An aspartate on a helix of the target, a bacterial DUF4286 family protein, is the focus of hydrogen bonding from the heavy chain of the starting antibody Fv. The surrounding site mixes charged, aromatic and aliphatic side chains.

Target sequence: MSDLPEHMLIVTARVDPSVESEWNHWYDAVHLPEILDCPGFLDARRYVTAFDGQREYVTVYRLASPTALDGEIFNARRGWYQFAAHVTATVRAFTALKMETGS

Starting design: VH: EVQLVQSGAEVKKPGASVKVSCKASGYTSTSRLSHWVRQAPGQGLEWMGRILLLNGATNYAQKFQGRVTMTRDTSISTAYMELSRLRSDDTAVYYCARSIEEYWGQGTLVTVSS VL: QSVLTQPPSVSEAPRQRVTISCSGSSSNIGGYGVHWYQQLPGKAPKLLIYYDNKRAAGVSDRFSGSKSGTSASLAISGLQSEDEADYYCAAWDYKLYGWVFGGGTKLTVL

A model of the two together, with the target as the first chain:
Amino acid sequence: MSDLPEHMLIVTARVDPSVESEWNHWYDAVHLPEILDCPGFLDARRYVTAFDGQREYVTVYRLASPTALDGEIFNARRGWYQFAAHVTATVRAFTALKMETGS
Amino acid sequence: EVQLVQSGAEVKKPGASVKVSCKASGYTSTSRLSHWVRQAPGQGLEWMGRILLLNGATNYAQKFQGRVTMTRDTSISTAYMELSRLRSDDTAVYYCARSIEEYWGQGTLVTVSS
Amino acid sequence: QSVLTQPPSVSEAPRQRVTISCSGSSSNIGGYGVHWYQQLPGKAPKLLIYYDNKRAAGVSDRFSGSKSGTSASLAISGLQSEDEADYYCAAWDYKLYGWVFGGGTKLTVL
Repeated sequence: MSDLPEHMLIVTARVDPSVESEWNHWYDAVHLPEILDCPGFLDARRYVTAFDGQREYVTVYRLASPTALDGEIFNARRGWYQFAAHVTATVRAFTALKMETGS
Repeated sequence: EVQLVQSGAEVKKPGASVKVSCKASGYTSTSRLSHWVRQAPGQGLEWMGRILLLNGATNYAQKFQGRVTMTRDTSISTAYMELSRLRSDDTAVYYCARSIEEYWGQGTLVTVSS
Repeated sequence: QSVLTQPPSVSEAPRQRVTISCSGSSSNIGGYGVHWYQQLPGKAPKLLIYYDNKRAAGVSDRFSGSKSGTSASLAISGLQSEDEADYYCAAWDYKLYGWVFGGGTKLTVL
């Protein structure tokens, strides 16, 4: 179907279990749609891993280019809002690694 | 510039349905979020819901849950709002907006009368 | 009844400054940014301010927004006759799962 993204933003997160249900609902109903509405954000998917009593979440956003992260709209919308004290997250952008063909 | 062009005014009887269209024309809009807001004559703005054009996911205001359906056809850059079981207090101008920060359509007057 | 409370009308003389208030709660203004819209007679709404204090593209610096706690304010300086309009505040409400608007404020420039 679609190729893997040339440019992407990866968000990893752990959330306090006490607010996990509310955080996931907010993330799916509000936050993800609002970030996807920003210029340069092309699509996204959320993933989760489960292990002994703890979940870790990953959101992958396909970007048109790394400059998507410089926009005023994106920078106004990003963040964890009322959940900030309950979320530990990393946010990093990636560009596809060009493979060397030296052989 | 992006323009949001809505379908024309409609007159409906109570109990009928109405489907309003909203087409992006001109330059391609970067917005993937289509909101619908209505305004009864002489009154304020009332949010009805939104659809994410990327995948069709919807969120409807509680007041309209069960009566409103929002859809899109990405091949013609068009969003739709359908309101069923109309009654006289649904008489309003219905607006679409592709993003709160971008543009609003010109509005579509829907009059519900017997 | 609107979820956000605005005065129904305000008025002020040309070239003066006016403020329009918007009162909400912790589930809307207190948790999210406030947007402000101008609606000229017979026209669609137009975004003025987003996320409390950021001006939309092409909006004069005579318009400014602020927020404190669960209340927000739109200020308009150097009033002109073309500023006569209805002004609406809006915010996301995470308990209602939707955008909520104030009832609107009619500005008259006397």

All structures and binding outcomes here are computed predictions, not measurements. Binder residues are marked HC (heavy chain) or LC (light chain), and numbering is sequential along each chain rather than following an antibody scheme.

## Variant 1

Changes: HC Arg32 to Ser, Leu52 to Phe, Ala57 to Arg and Ile100 to Ser. The predicted hold on the target is tighter. HC Ser32 gives up a backbone hydrogen bond to target Asp37, HC Phe52 keeps the packing on target Pro33, HC Ser100 grazes target Asp37 and Arg77, and HC Arg57 finds no stable partner. Elsewhere, LC Tyr51 and Trp92 gain hydrogen bonds to target Glu34 and His25, respectively. No single change can be credited, and all four enter the current lead.

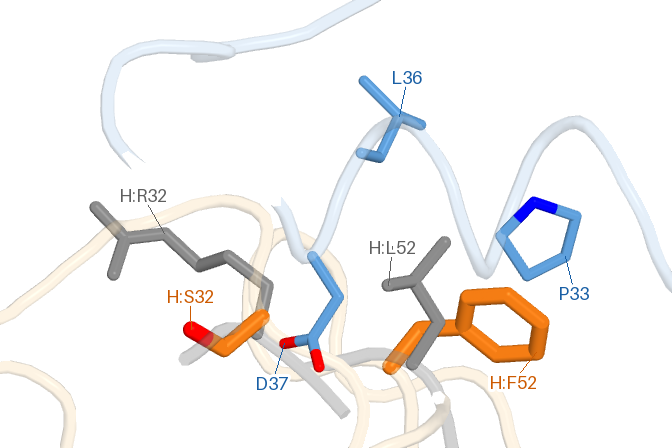
HC Arg32 to Ser and Leu52 to Phe, with old side chains gray, new ones orange, and target Pro33, Leu36 and Asp37 blue. Here and below, any dashes link polar atoms that lie close in one sampled model; the discussion ignores those that don't recur across predictions.

## Variant 2

LC Trp92 to Phe renders the binder far less potent in predicted binding. The tryptophan, in CDR-L3, hydrogen-bonds to target His25 and rests against Ala29 and Val30. Phenylalanine lacks the indole NH, which may matter in this background, but the variant yields no reliable pose to examine. It is set aside.

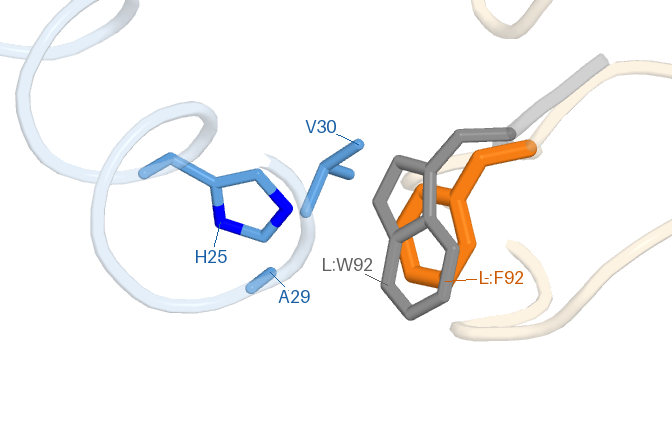
LC Trp92 to Phe, overlaid on the earlier pose with target His25, Ala29 and Val30.

## Variant 3

On modelling, HC Tyr27 to Asp, HC Ser100 to Gly and LC Tyr50 to His seem to hurt binding severely. In the current lead, HC Tyr27 lies against target Pro39, HC Ser100 sits near target Asp37, and framework residue LC Tyr50 contacts target Ala76 and Arg77. The variant cannot be placed with confidence, leaving the cause unresolved.

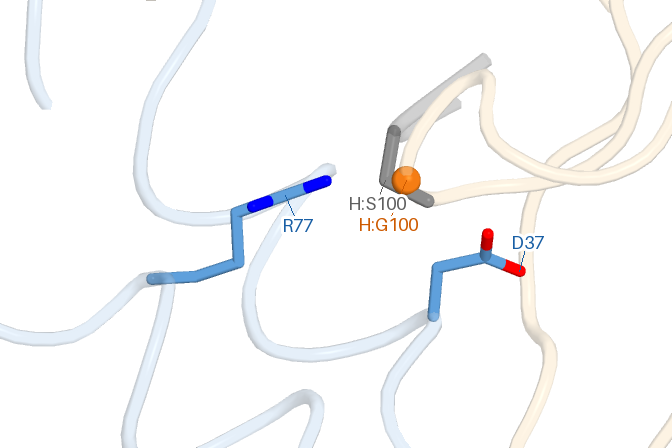
HC Ser100 to Gly, overlaid on the earlier pose with target Asp37 and Arg77.

## Variant 4

HC Ser34 to Glu is expected to leave the binder less able to bind. Neither side chain at this CDR-H1 position steadily touches the target, and HC Ser99 gains a backbone hydrogen bond to target Arg77. The contacts do not explain the decline, and serine stays.

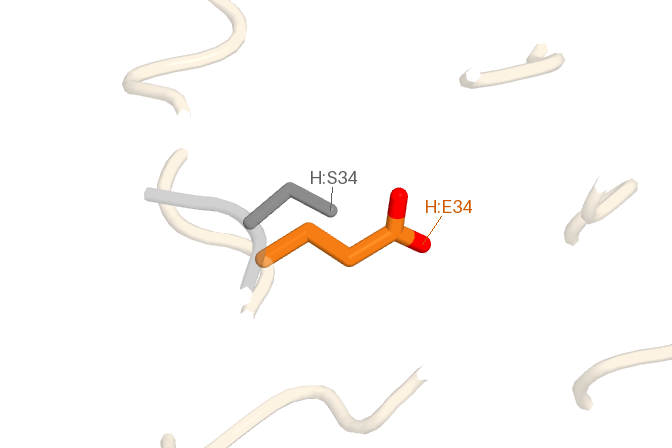
HC Ser34 to Glu, with no target residue close enough to draw.

## Variant 5

Upon changing HC Ser34 to Ala, Phe52 to Leu, Ser100 to Ile and Glu102 to Tyr, the complex is predicted to form far less readily. No dependable pose emerges. Two changes restore starting residues, while another removes the charge behind the salt bridge from HC Glu102 to target Arg77, a plausible but unisolated cost.

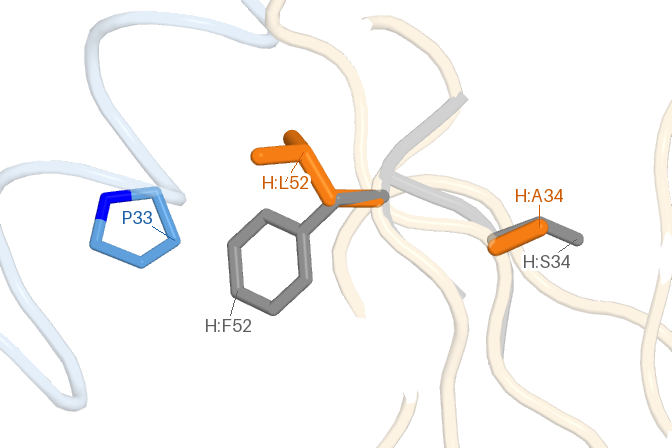
HC Phe52 to Leu and Ser34 to Ala, overlaid on the earlier pose with target Pro33.

## Variant 6

Change: LC Ala57 to Ile. The computed hold is about the same. The larger CDR-L2 side chain reaches target Glu72, which alanine does not, but hydrocarbon against a charged residue probably offers little. The current lead keeps alanine.

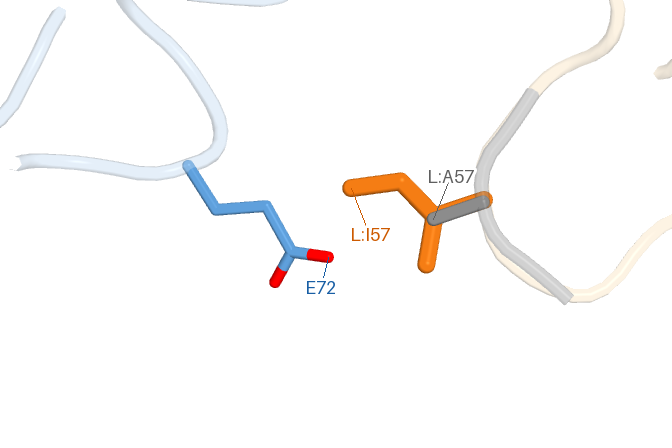
LC Ala57 to Ile beside target Glu72.

## Variant 7

HC Ser32 to Trp, HC Arg98 to Tyr, LC Tyr50 to Thr and LC Ala57 to Gly together weaken predicted binding. The salt bridge from HC Arg98 to target Asp37 disappears, and both new aromatic residues merely brush that aspartate. LC Thr50 loses the tyrosine's contacts with target Ala76 and Arg77. These losses may outweigh a new backbone hydrogen bond from HC Ser99 to target Arg77.

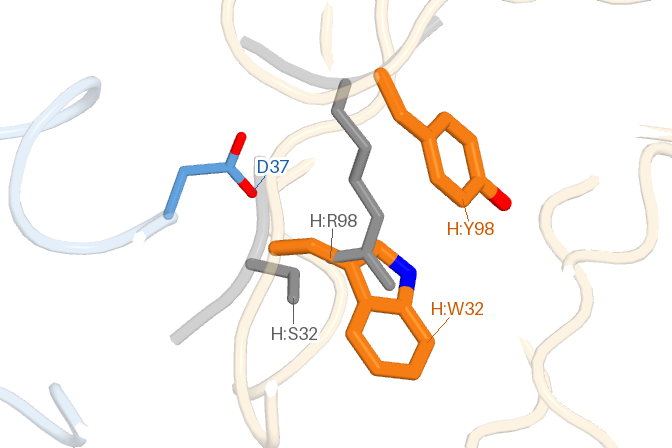
HC Ser32 to Trp and Arg98 to Tyr beside target Asp37.

## Variant 8

On modelling, HC Ser31 to Asn, HC Leu54 to Lys and LC Gly31 to Thr seem to help binding. In CDR-H1, the longer asparagine keeps serine's hydrogen bonds to the target backbone at Leu36 and Phe41 and adds Leu42. HC Lys54 also bonds to that Leu42 backbone, replacing packing on target Asp43. LC Thr31 trades a backbone hydrogen bond with target Gln82 for packing on Glu22. Polar side chains plausibly suit the accessible target backbone, although no change is isolated. This variant becomes the current lead.

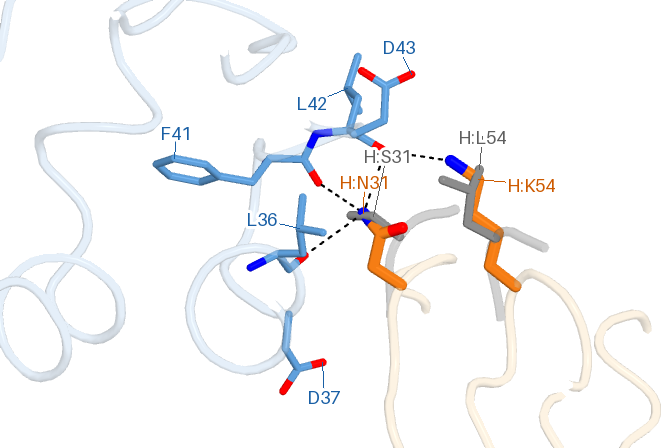
HC Ser31 to Asn and Leu54 to Lys with target Leu36, Asp37, Phe41, Leu42 and Asp43.

## Variant 9

HC Asn31 to Ser, Ser32 to Arg and Ser100 to Met are expected to leave the binder much less able to bind. The changes remove the amide that engages the target backbone and the HC Ser100 hydroxyl, which in the current lead bonds to target Glu34. Either loss could matter, but no trustworthy pose is obtained.

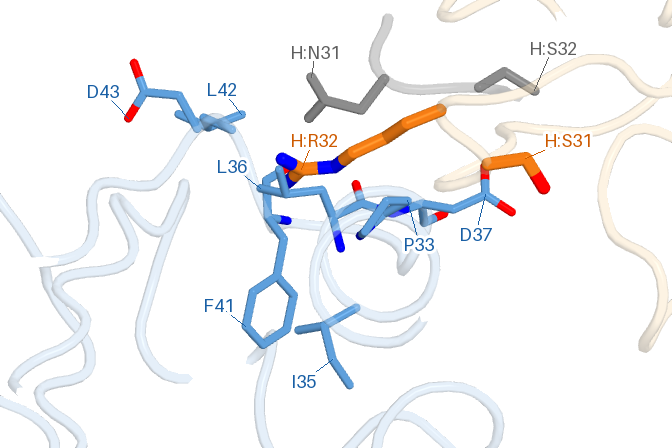
HC Asn31 to Ser and Ser32 to Arg, overlaid on the earlier pose near target Leu36, Asp37, Phe41 and Leu42.

## Variant 10

Upon changing HC Ser100 to Asp, the complex is predicted to form much less readily. This CDR-H3 position loses its hydrogen bond and packing with target Glu34, the binder shifts, and HC Asn31 no longer rests on target Leu36. A carboxylate is probably repelled by target Glu34 and Asp37, where a small neutral hydroxyl fits. Serine is retained.

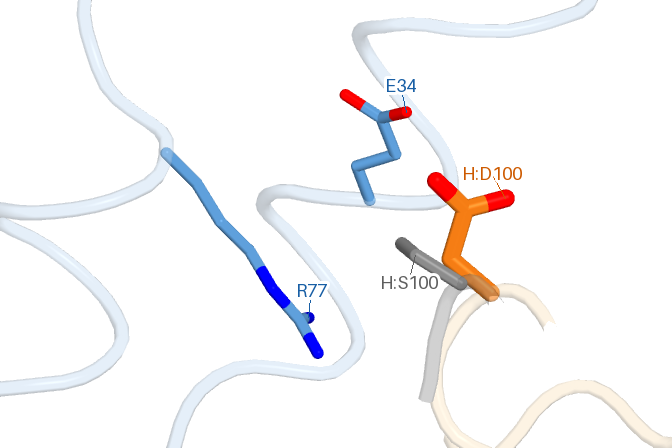
HC Ser100 to Asp with target Glu34 and Arg77.

## Variant 11

Changes: HC Asn31 to Phe, with LC Tyr51 to His, Asp52 to Ser and Lys54 to Arg. The predicted hold is far looser. Phenylalanine cannot reproduce the side-chain hydrogen bonds of HC Asn31. In the current lead, LC Tyr51 bonds to target Trp26 and, like LC Lys54, lies against target Tyr81. The variant's placement is uncertain, and the effects cannot be separated.

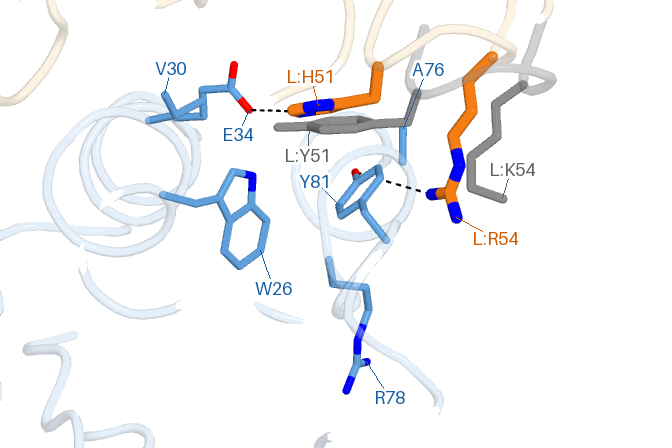
LC Tyr51 to His and Lys54 to Arg near target Trp26, Glu34, Ala76 and Tyr81.

## Variant 12

HC Arg50 to Phe, LC Thr31 to Leu and LC Gly33 to Ser render the binder much less potent in computed binding. HC Arg50 donates a hydrogen bond to the target Ala29 backbone, which a phenyl ring cannot do. LC Thr31 and Gly33 lie by target Glu22 and Gln82, respectively. Without a credible pose, the new contacts are unknown.

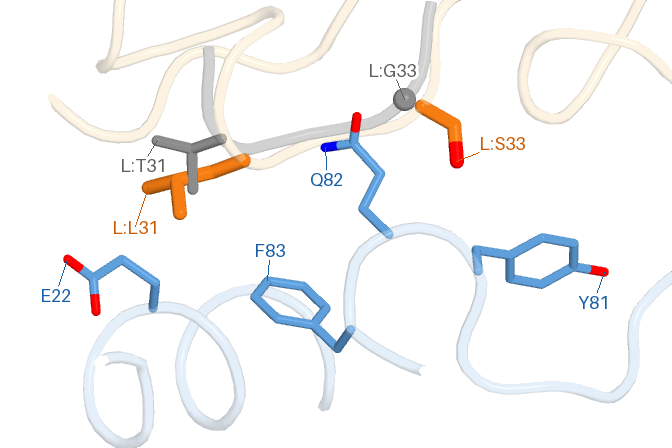
LC Thr31 to Leu and Gly33 to Ser, overlaid on the earlier pose with target Glu22, Tyr81, Gln82 and Phe83.

## Variant 13

Modelled again, now on variant 8, LC Trp92 to Phe seems to help binding. The smaller ring keeps target Val30 but releases His25 and Ala29, and the pose shifts. HC Arg50 gains a salt bridge to target Glu34, HC Leu33 settles against the same glutamate, and HC Phe52 reaches target Leu36. The benefit probably comes from this repositioning, and the contrast with variant 2 shows its dependence on the surrounding sequence. The change joins the current lead.

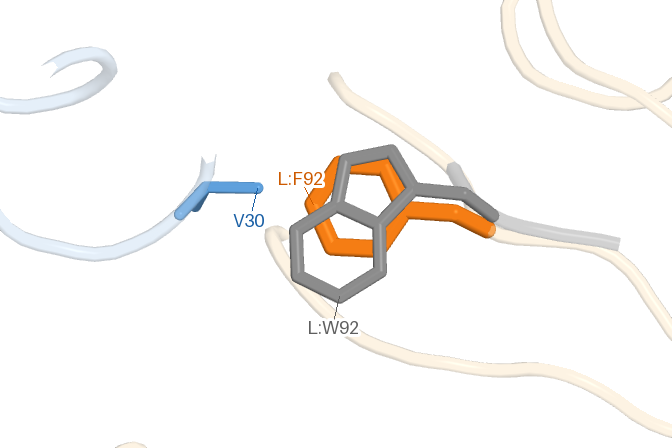
LC Trp92 to Phe beside target Val30, with the old binder overlaid on the new pose.

## Variant 14

LC Tyr32 to Phe is expected to leave the binder far less able to bind. The CDR-L1 tyrosine hydrogen-bonds to target Trp26 and Gln82 and leans on Tyr81, whereas phenylalanine only skims Trp26 in a shifted pose. As only the hydroxyl is removed, that group likely anchors the ring. Tyrosine stays.

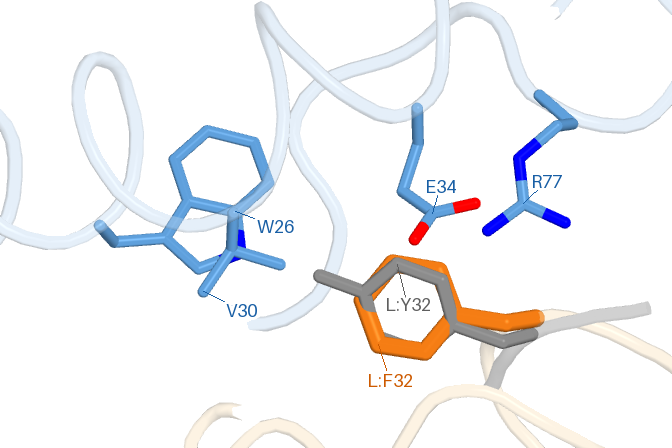
LC Tyr32 to Phe with target Trp26, Val30, Glu34 and Arg77, the old binder overlaid on the new pose.

## Variant 15

Upon changing LC Phe92 to Pro, the complex is predicted to form far less readily. Contact with target Val30 vanishes, as does packing of LC Thr31 on target Gln82 and LC Tyr51 on target Arg77. Proline is probably too short to cover the valine and may constrain the loop unfavorably.

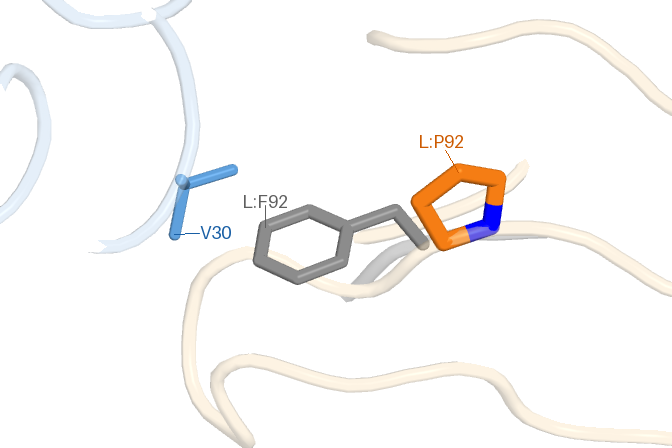
LC Phe92 to Pro beside target Val30.

## Variant 16

Changes: HC Phe52 to Tyr, HC Arg57 to Leu, LC Tyr50 to Asp and LC Tyr97 to Trp. The modelled hold is looser. HC Tyr52 preserves the existing packing, while HC Leu57 keeps target Ala29 but loses Asp28. LC Asp50 abandons target Glu72 and Ile73. LC Trp97 covers target His25, Trp26 and Val30 without the tyrosine's hydrogen bonds. Lost polar contacts may explain the result, and none of the changes is kept.

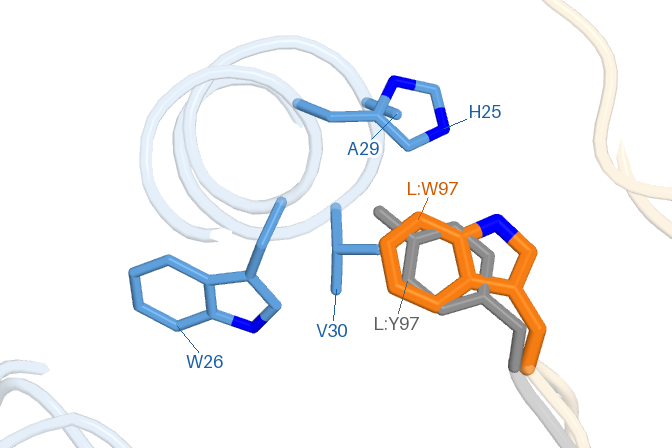
LC Tyr97 to Trp with target His25, Trp26, Ala29 and Val30.

## Variant 17

LC Tyr50 to Arg renders predicted binding much weaker. A hydrogen bond to target Glu72 and packing on Ile73 give way to a salt bridge with target Glu34, close to the like charge of target Arg77. The pose shifts, and HC Arg50 loses its own bridge to Glu34. The new ion pair thus appears to displace an existing one while adding repulsion.

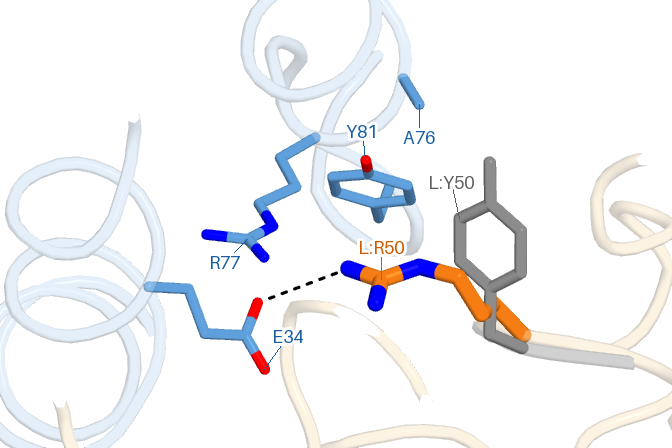
LC Tyr50 to Arg with target Glu34, Ala76, Arg77 and Tyr81, the old binder overlaid on the new pose.

## Resulting design

Variant 13 is the best overall, with a confidently modelled interface and far better predicted binding than the start. It carries HC Asn31, Ser32, Phe52, Lys54, Arg57 and Ser100, with LC Thr31 and Phe92.

Final sequence: VH: EVQLVQSGAEVKKPGASVKVSCKASGYTSTNSLSHWVRQAPGQGLEWMGRIFLKNGRTNYAQKFQGRVTMTRDTSISTAYMELSRLRSDDTAVYYCARSSEEYWGQGTLVTVSS VL: QSVLTQPPSVSEAPRQRVTISCSGSSSNIGTYGVHWYQQLPGKAPKLLIYYDNKRAAGVSDRFSGSKSGTSASLAISGLQSEDEADYYCAAFDYKLYGWVFGGGTKLTVL

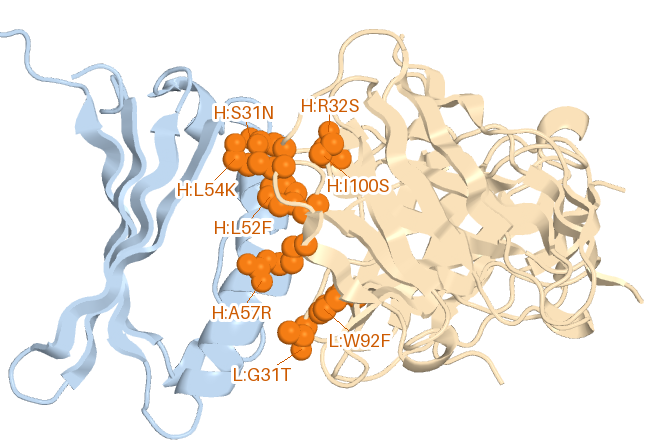
The final complex, with the target pale blue, the binder pale orange and side chains that differ from the start as orange spheres.

On the heavy chain, the predictions favor polar partners for the target's acidic residues and backbone. HC Asn31 bonds to the target backbone at Leu36, Phe41 and Leu42, and the small hydroxyls of HC Ser99 and Ser100 meet target Asp37. Positively charged HC Arg50 and Lys54 pair with target Glu34 and Asp43, respectively, while hydrophobic HC Leu33 and Phe52 cover target Pro33. Most of these preferences rest on contacts or grouped changes.

On the light chain, the predictions favor aromatic residues: hydrogen-bonding tyrosines at LC 32 for target Trp26 and Gln82, LC 50 for target Glu72, LC 51 for target Arg77 and LC 97 for target His25. LC 92 is best served by an aromatic ring against target Val30, with the preferred size depending on the rest of the binder. The predictions disfavor aspartate at HC 100, glutamate at HC 34, arginine at LC 50, proline at LC 92 and loss of the LC Tyr32 hydroxyl.